# Minibinder variants against the pEK499-p136 HEPN domain-containing protein

The target is the pEK499-p136 HEPN domain-containing protein from the Chryseobacterium group.

Target sequence: MSYYTQQEYDFVQRTKIILEQYQKLKISANEKYEITLLINCFTGLLILPQQYWFDNLPNEIISEKEWGIKTEYINIIAGNNKSVKEIVRHLRNSVAHYKFEVFENQKKEIKSIKFKDYTTNGVITFEGEVPVKNLNIFLNKFSNWFLEEMKK

Starting binder: SRGRMSLDELEELRREIRAHLRNQADAIEDMERHGVDATAQREAYRALEAWHDDVNRRIEERIAAQ

In silico complex, binder last:
């Protein structure tokens, strides 16, 4: 009957609380540890929800102010379409196919994640490298958008 | 506003939720071993369990209606 369920909403809401706590962390005992939490939030928000929610994402050009992601983070995107909807589609594909790589500094501290997407023939369609801080901001903005979308 | 999920779609969602439950459980265990407060993570885990139970119930209802 309904595609919206309280359980799906509750999961997204609880995930947002984790992301808010992650933003407030000032000192961490282990940076790899924090990135695992972020990856779990990322997967939960981008993979588990039904595709039809993502069809409603805006077509506006992505921006740091509204979404935490600078267009400069995007090295390759097929069709030069840097809209929120297209970038999220590539991020979902990247995560679903395990085509992302974590980058560390000299102290083994994780600082960014590079995401890649490809056609079925292996031609690259997306490459973007997002600092962990900006990824966390994006996920907070996305989770807020998602919760509002579910209420409609 | 959207139609209901097919049985195949529900079963795929259930598999994905189960995999994510395992990932969250592993992360929670690691946090607690290191003395890190995992309360928020455990609440998200419980919400995911409830979602799993709802999906499982829907699968059972669809099978029983056949």
């Amino acid at each position: 009957m309904s595609y919206y369920t309280q359980q799906e909403y509750d999961f997204v809401q609880r995930t947002k609380i984790i992301l808010e706590q992650y933003q407030k962390l000032k000192i961490s005992a282990n940076e790899k540890y924090e990135i695992t939490l972020l990856i779990n939030c990322f997967t939960g928000l981008l993979i588990l929800p039904q595709q039809y929610w993502f069809d409603n994402l805006p077509n506006e050009i992505i921006s740091e102010k509204e979404w935490g992601i600078k267009t400069e983070y995007i090295n390759i995107i097929a069709g030069n379409n840097k809209s929120v909807k297209e970038i999220v589609r590539h991020l979902r594909n990247s995560v679903a196919h395990y085509k992302f790589e974590v980058f560390e500094n000299q102290k083994k501290e994780i600082k960014s994640i590079k995401f890649k997407d490809y056609t079925t023939n292996g031609v690259i369609t997306f490459e973007g490298e997002v600092p962990v801080k900006n990824l966390n901001i994006f996920l907070n903005k996305f989770s807020n958008w998602f919760l509002e979308e579910m209420k409609k | 506003s959207r139609g209901r999920m097919s049985l195949d779609e529900l079963e795929e969602l259930r598999r994905e939720i189960r995999a994510h439950l395992r990932n969250q459980a592993d992360a929670i265990e690691d946090m607690e071993r290191h003395g890190v407060d995992a309360t928020a993570q455990r609440e998200a885990y419980r919400a995911l369990e409830a979602w799993h139970d709802d999906v499982n119930r829907r699968i059972e209802e669809r099978i029983a209606a056949q």

All structures, and all verdicts on whether binding rises, falls or holds, are computed rather than measured.

## The two helices and the N-terminal loop

With E16I, the predicted interaction suffers greatly relative to the starting design, our first reference. E16, in helix 1, only grazes target I47 and L48, whereas isoleucine lies against target Q21 and Y22 in a shifted pose. Binder R2 loses target Y3, and binder H20 loses target F11 and its hydrogen bond to the N40 backbone. The new hydrophobic group may favor another placement at the expense of these contacts.

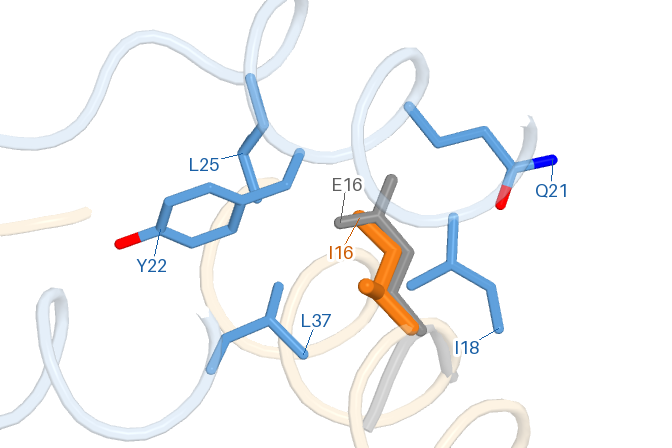
E16I near target I18, Q21, Y22, L25 and L37, with the old binder laid onto the new pose (old side chain gray, new orange, target residues blue). Each close-up shows one of several predicted models, with close polar atoms joined by dashes; the text follows the consensus of the predictions, so the two can differ.

The W51L variant should bind far less tightly than the reference. W51, in helix 2, spreads across target Q7, E8, F11 and L48, and with leucine the binder finds no reliable placement. The smaller side chain probably cannot cover the surface that the indole does.

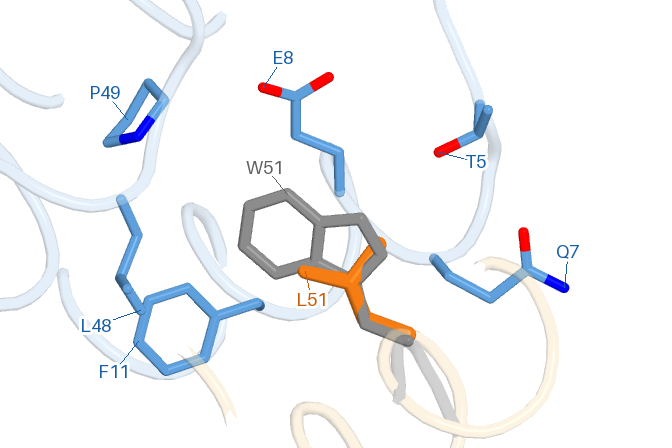
W51L laid onto the earlier pose, with target T5, Q7, E8, F11, L48 and P49.

With R2A/E16I/H20D/N23R installed, the binder is predicted to be much inferior, and its pose is uncertain. The variant removes R2's contact with target Y3 and Y52, repeats E16I and alters N23 at the edge of target N40. It also puts a carboxylate where H20 nestles among target F11, N40, T43, G44 and L48. Burying that charge is plausibly costly, but the effects cannot be separated.

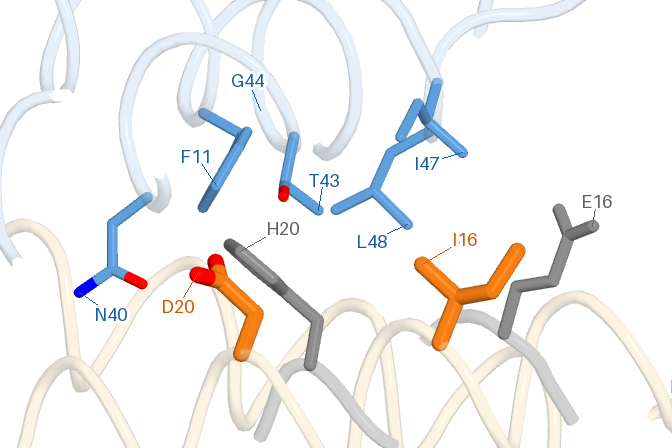
H20D and E16I with target F11, N40, T43, G44, I47 and L48.

L48I leaves the modelled hold on the target much looser. Binder L48, in helix 2, rests on target F11, and its isomer yields no dependable pose. Branching at the β-carbon may spoil the fit against the ring or weaken the helix.

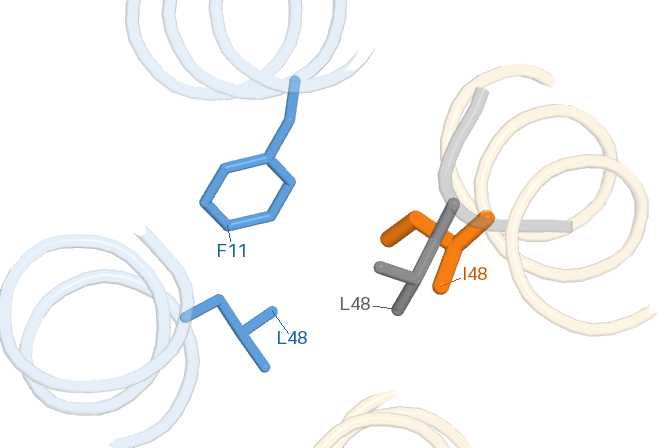
Binder L48I with target F11 and L48.

With R2V/L13Q/N23W/D54F, the computed interaction deteriorates sharply, leaving no settled pose. Valine lacks R2's reach toward target Y3 and Y52, and L13Q makes a light contact with target L48 polar. Large rings replace N23 near target N40 and D54 against target Q7. Any of these could be responsible.

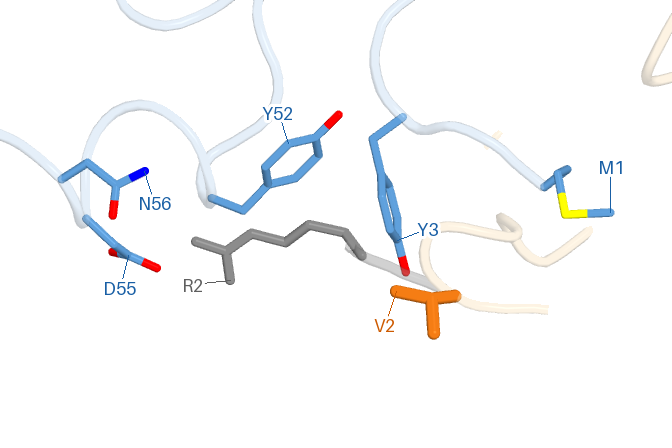
R2V laid onto the earlier pose, with target M1, Y3, Y52, D55 and N56.

The E16Q/V36I/A44V/L48I variant should bind much more weakly than the reference. It neutralizes E16 and enlarges both V36, on target Y33, and A44, on target R14. No clear pose emerges, but L48I alone has that effect, so we learn little about the others.

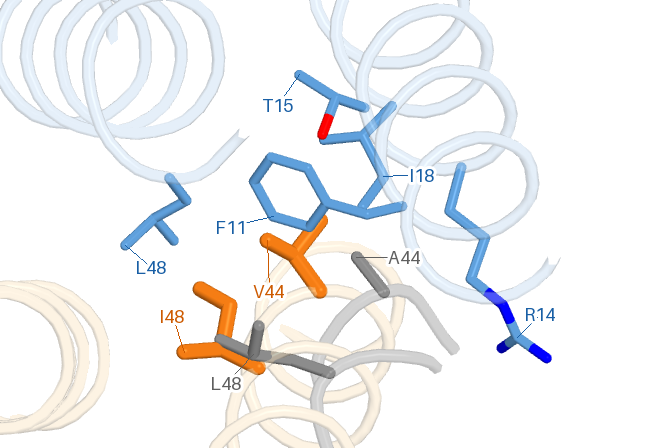
Binder A44V and L48I with target F11, R14, T15, I18 and L48.

L13P is expected to make a far poorer binder. L13 merely brushes target L48, yet the variant cannot be placed with confidence. Proline lacks the amide hydrogen a helix needs, so distortion of helix 1 is a likelier cause than the lost contact.

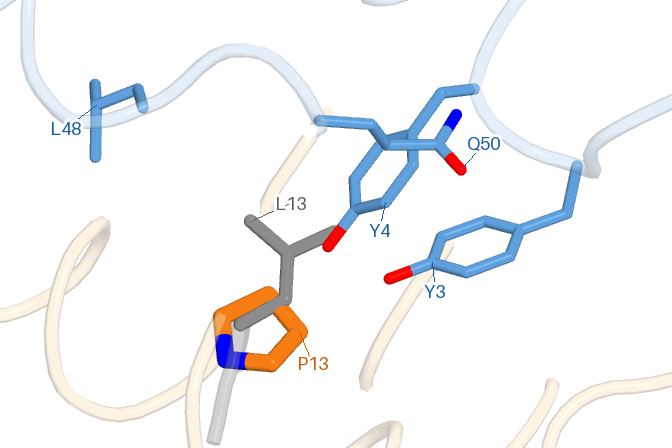
L13P with target Y3, Y4, L48 and Q50.

L13R/A27H/D30I/A47V greatly loosens the predicted hold, and the pose is unresolved. Binder L13 and D30 lie at the margins, near target L48 and Y33 respectively. Binder A27 faces target T36, L37 and N40, and A47 sits against target D10 and F11. Enlarging these alanines may crowd the interface, though neither substitution is isolated here.

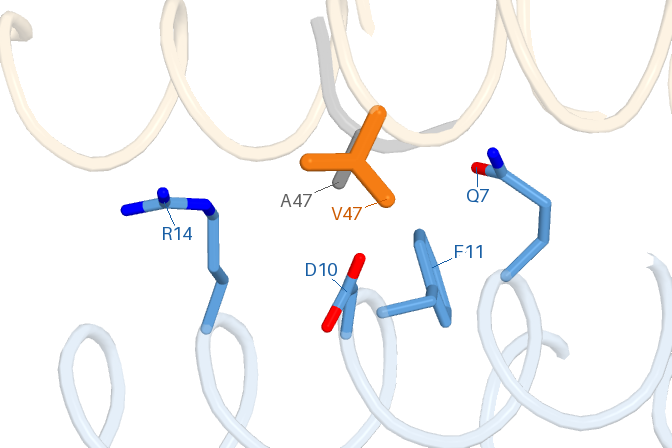
A47V with target Q7, D10, F11 and R14.

The modelled interaction suffers heavily with S1G/Q24M/A40R/L48V, which gives no trustworthy pose. The first three positions make only glancing contacts: S1 with target Y3, Q24 with target F11 and N40, and A40 with target I17, I18 and Q21. L48V again sets a β-branched residue against target F11, consistent with the L48I result but not proof of the cause.

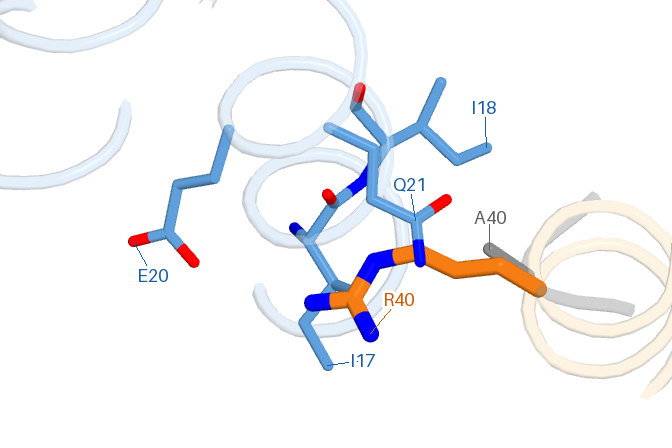
A40R laid onto the earlier pose, with target I17, I18, E20 and Q21.

The Q41R variant should bind far less tightly than the reference. Q41, in helix 2, lies against target I18 and L37, while the arginine variant has no well-defined placement. A longer, charged side chain probably suits this hydrophobic patch poorly.

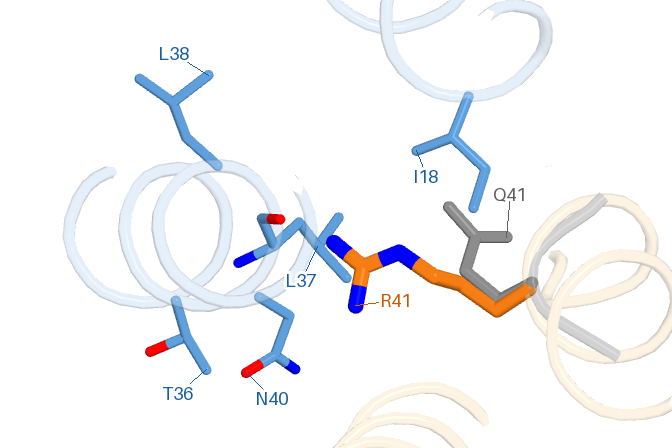
Q41R laid onto the earlier pose, with target I18, T36, L37, L38 and N40.

With R58F installed, the binder is predicted to be greatly inferior, with no reliable pose. R58, in helix 2, only skims target T5, so its contacts do not explain a loss this large.

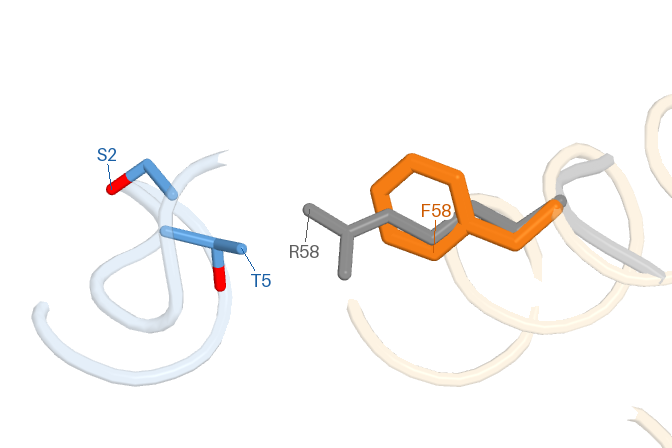
R58F laid onto the earlier pose, with target S2 and T5.

## Around target Y33, Q7 and I47

H34R leaves the predicted hold tighter, and this variant becomes the reference. H34, in helix 1, has no steady target contact, but arginine reaches target Y33, where its long, flat-tipped side chain is well suited to an aromatic ring. Elsewhere, binder E43 gains a salt bridge with target R14, while binder R2 loses target Y52. Both new contacts may contribute.

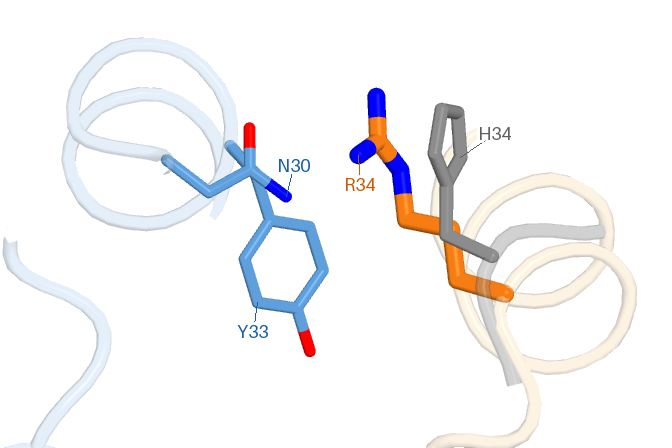
H34R with target N30 and Y33.

Adding D54A makes the computed interaction much worse. Alanine keeps this helix 2 position's contact with target Q7 and adds target Y3. Binder A27 gains target T36 and binder W51 gains target Y4 and P49, while binder H20 loses target G44. These changes do not readily explain the drop, and they show that extra contacts need not mean a better design.

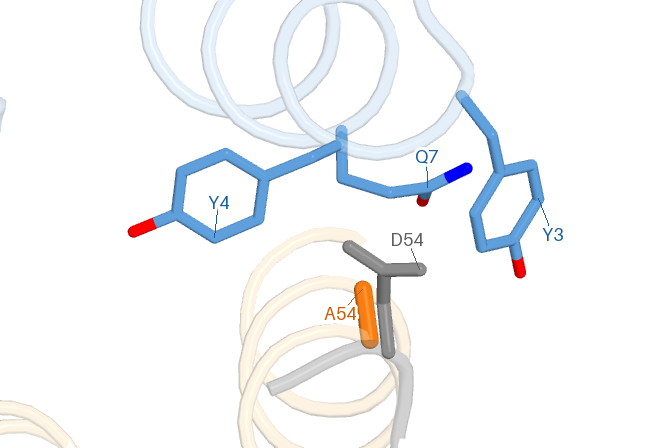
D54A with target Y3, Y4 and Q7.

The E16K variant should bind more tightly than the reference, and it is carried forward alongside H34R. Lysine, like glutamate, only grazes target I47 and L48, so the contacts offer no explanation. Reversing the charge may improve longer-range electrostatics while keeping the position polar, unlike isoleucine.

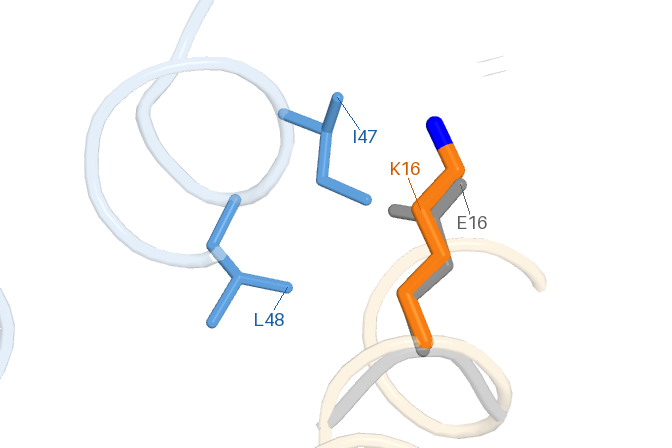
E16K with target I47 and L48.

## The target's N40 helix and N-terminus

With A27Q installed, the binder is predicted to be inferior. Alanine, in helix 1, lightly touches target T36, L37 and N40; glutamine presses on T36 and hydrogen-bonds to N40. The pose shifts, bringing binder Q24, A40 and E43 against target N40, Y22 and I18, respectively. However, binder H20 loses target F11 and G44, and binder M31 loses target L37. The larger residue seems to buy its hydrogen bond by displacing more valuable packing.

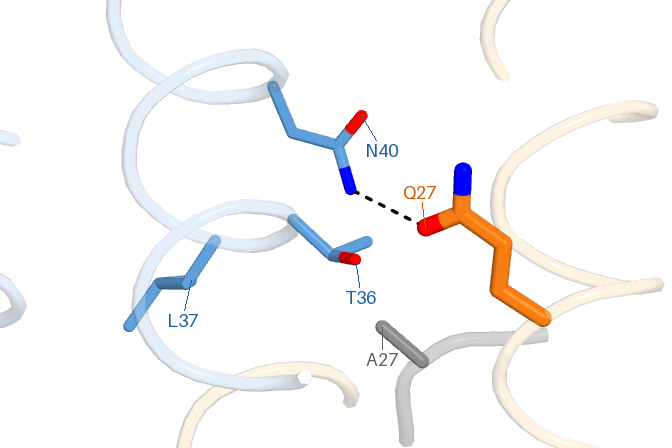
A27Q with target T36, L37 and N40.

R2Y/G3S/H20F/D54A tightens the modelled hold, and all of it enters the new reference. In the N-terminal loop, R2 by now only skims target S2, whereas Y2 rests on target T5 and hydrogen-bonds to target Q7. Binder S3 stays in light contact with target S2, and binder S1 gains backbone hydrogen bonds with target S2 and Y4.

F20 gives up histidine's hydrogen bond but occupies the same site among target F11, N40, T43, G44 and L48, whose largely nonpolar surface plausibly suits a phenyl ring. A54 remains on target Q7. Binder L13 and I17 loosen from target L48, and binder M31 from target Y33. No single substitution can be credited, and since D54A alone was strongly unfavorable, its effect may depend on its companions.

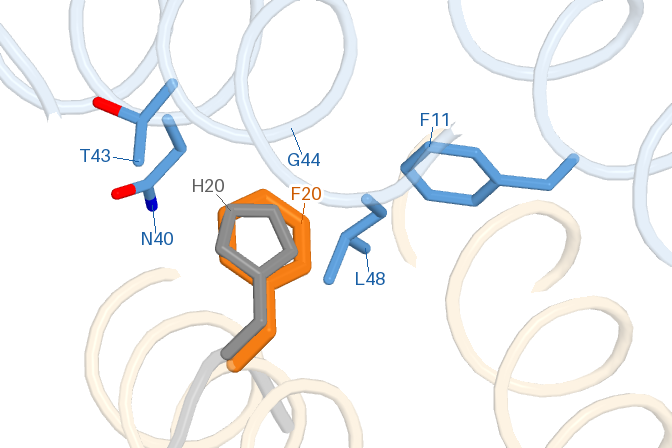
H20F with target F11, N40, T43, G44 and L48.

With Y2W/K16R/I17N/Q41F, the predicted interaction suffers severely and the pose becomes uncertain. Tryptophan lacks the tyrosine hydroxyl, the likely partner of target Q7. Arginine replaces K16, which now lies against target I47; I17N makes a helix 1 residue near target L48 polar; and Q41F sets a bulky ring at target I18. The blame cannot be apportioned.

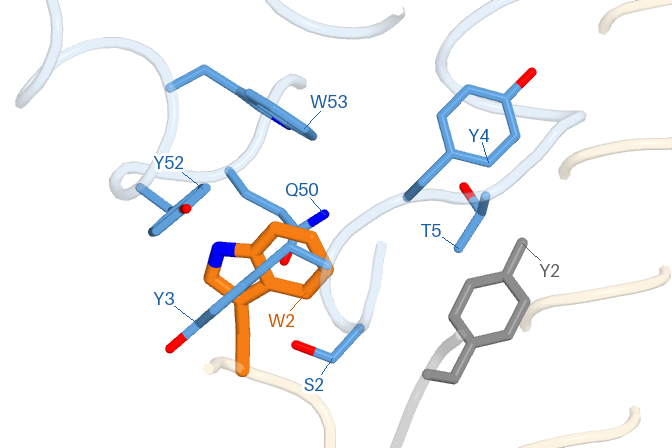
Y2W laid onto the earlier pose, with target S2, Y3, Y4, T5, Q50, Y52 and W53.

## The complete interface

The best design carries R2Y/G3S/E16K/H20F/H34R/D54A. It is predicted to bind far better than the start, with a confidently modelled interface.

Final binder: SYSRMSLDELEELRRKIRAFLRNQADAIEDMERRGVDATAQREAYRALEAWHDAVNRRIEERIAAQ

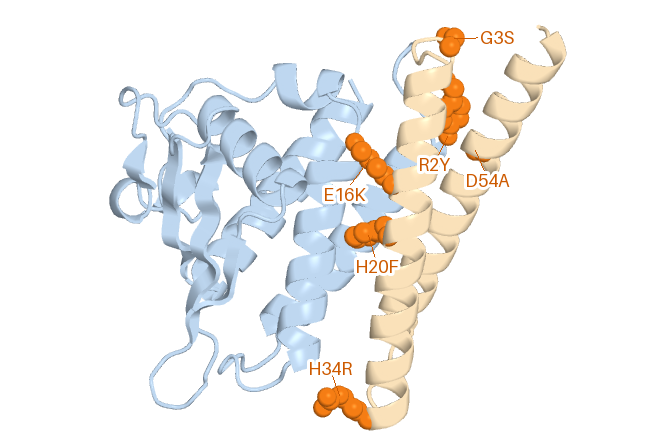
The final complex, with the target pale blue, the binder pale orange and side chains that differ from the start as orange spheres.

The predictions favor a hydrophobic center around target F11: a ring at binder position 20, leucine at 48 and a broad tryptophan at 51. Toward one end, they favor arginine at 34 against target Y33, alongside binder V36, with binder M31 on target L37, neutral Q41 on target I18 and acidic E43 paired with target R14. Lysine is preferred to glutamate or isoleucine at 16, beside target I47. At the other end, binder S1, Y2 and R4 hydrogen-bond to the target's N-terminal region, although that arrangement, like F20 and A54, is supported only in combination.

The predictions argue against shrinking binder W51, β-branching at 48, arginine at 41, proline at 13, phenylalanine at 58 and D54A on its own. Position 27 appears best kept small, since a new hydrogen bond there does not make up for disturbed packing around target F11.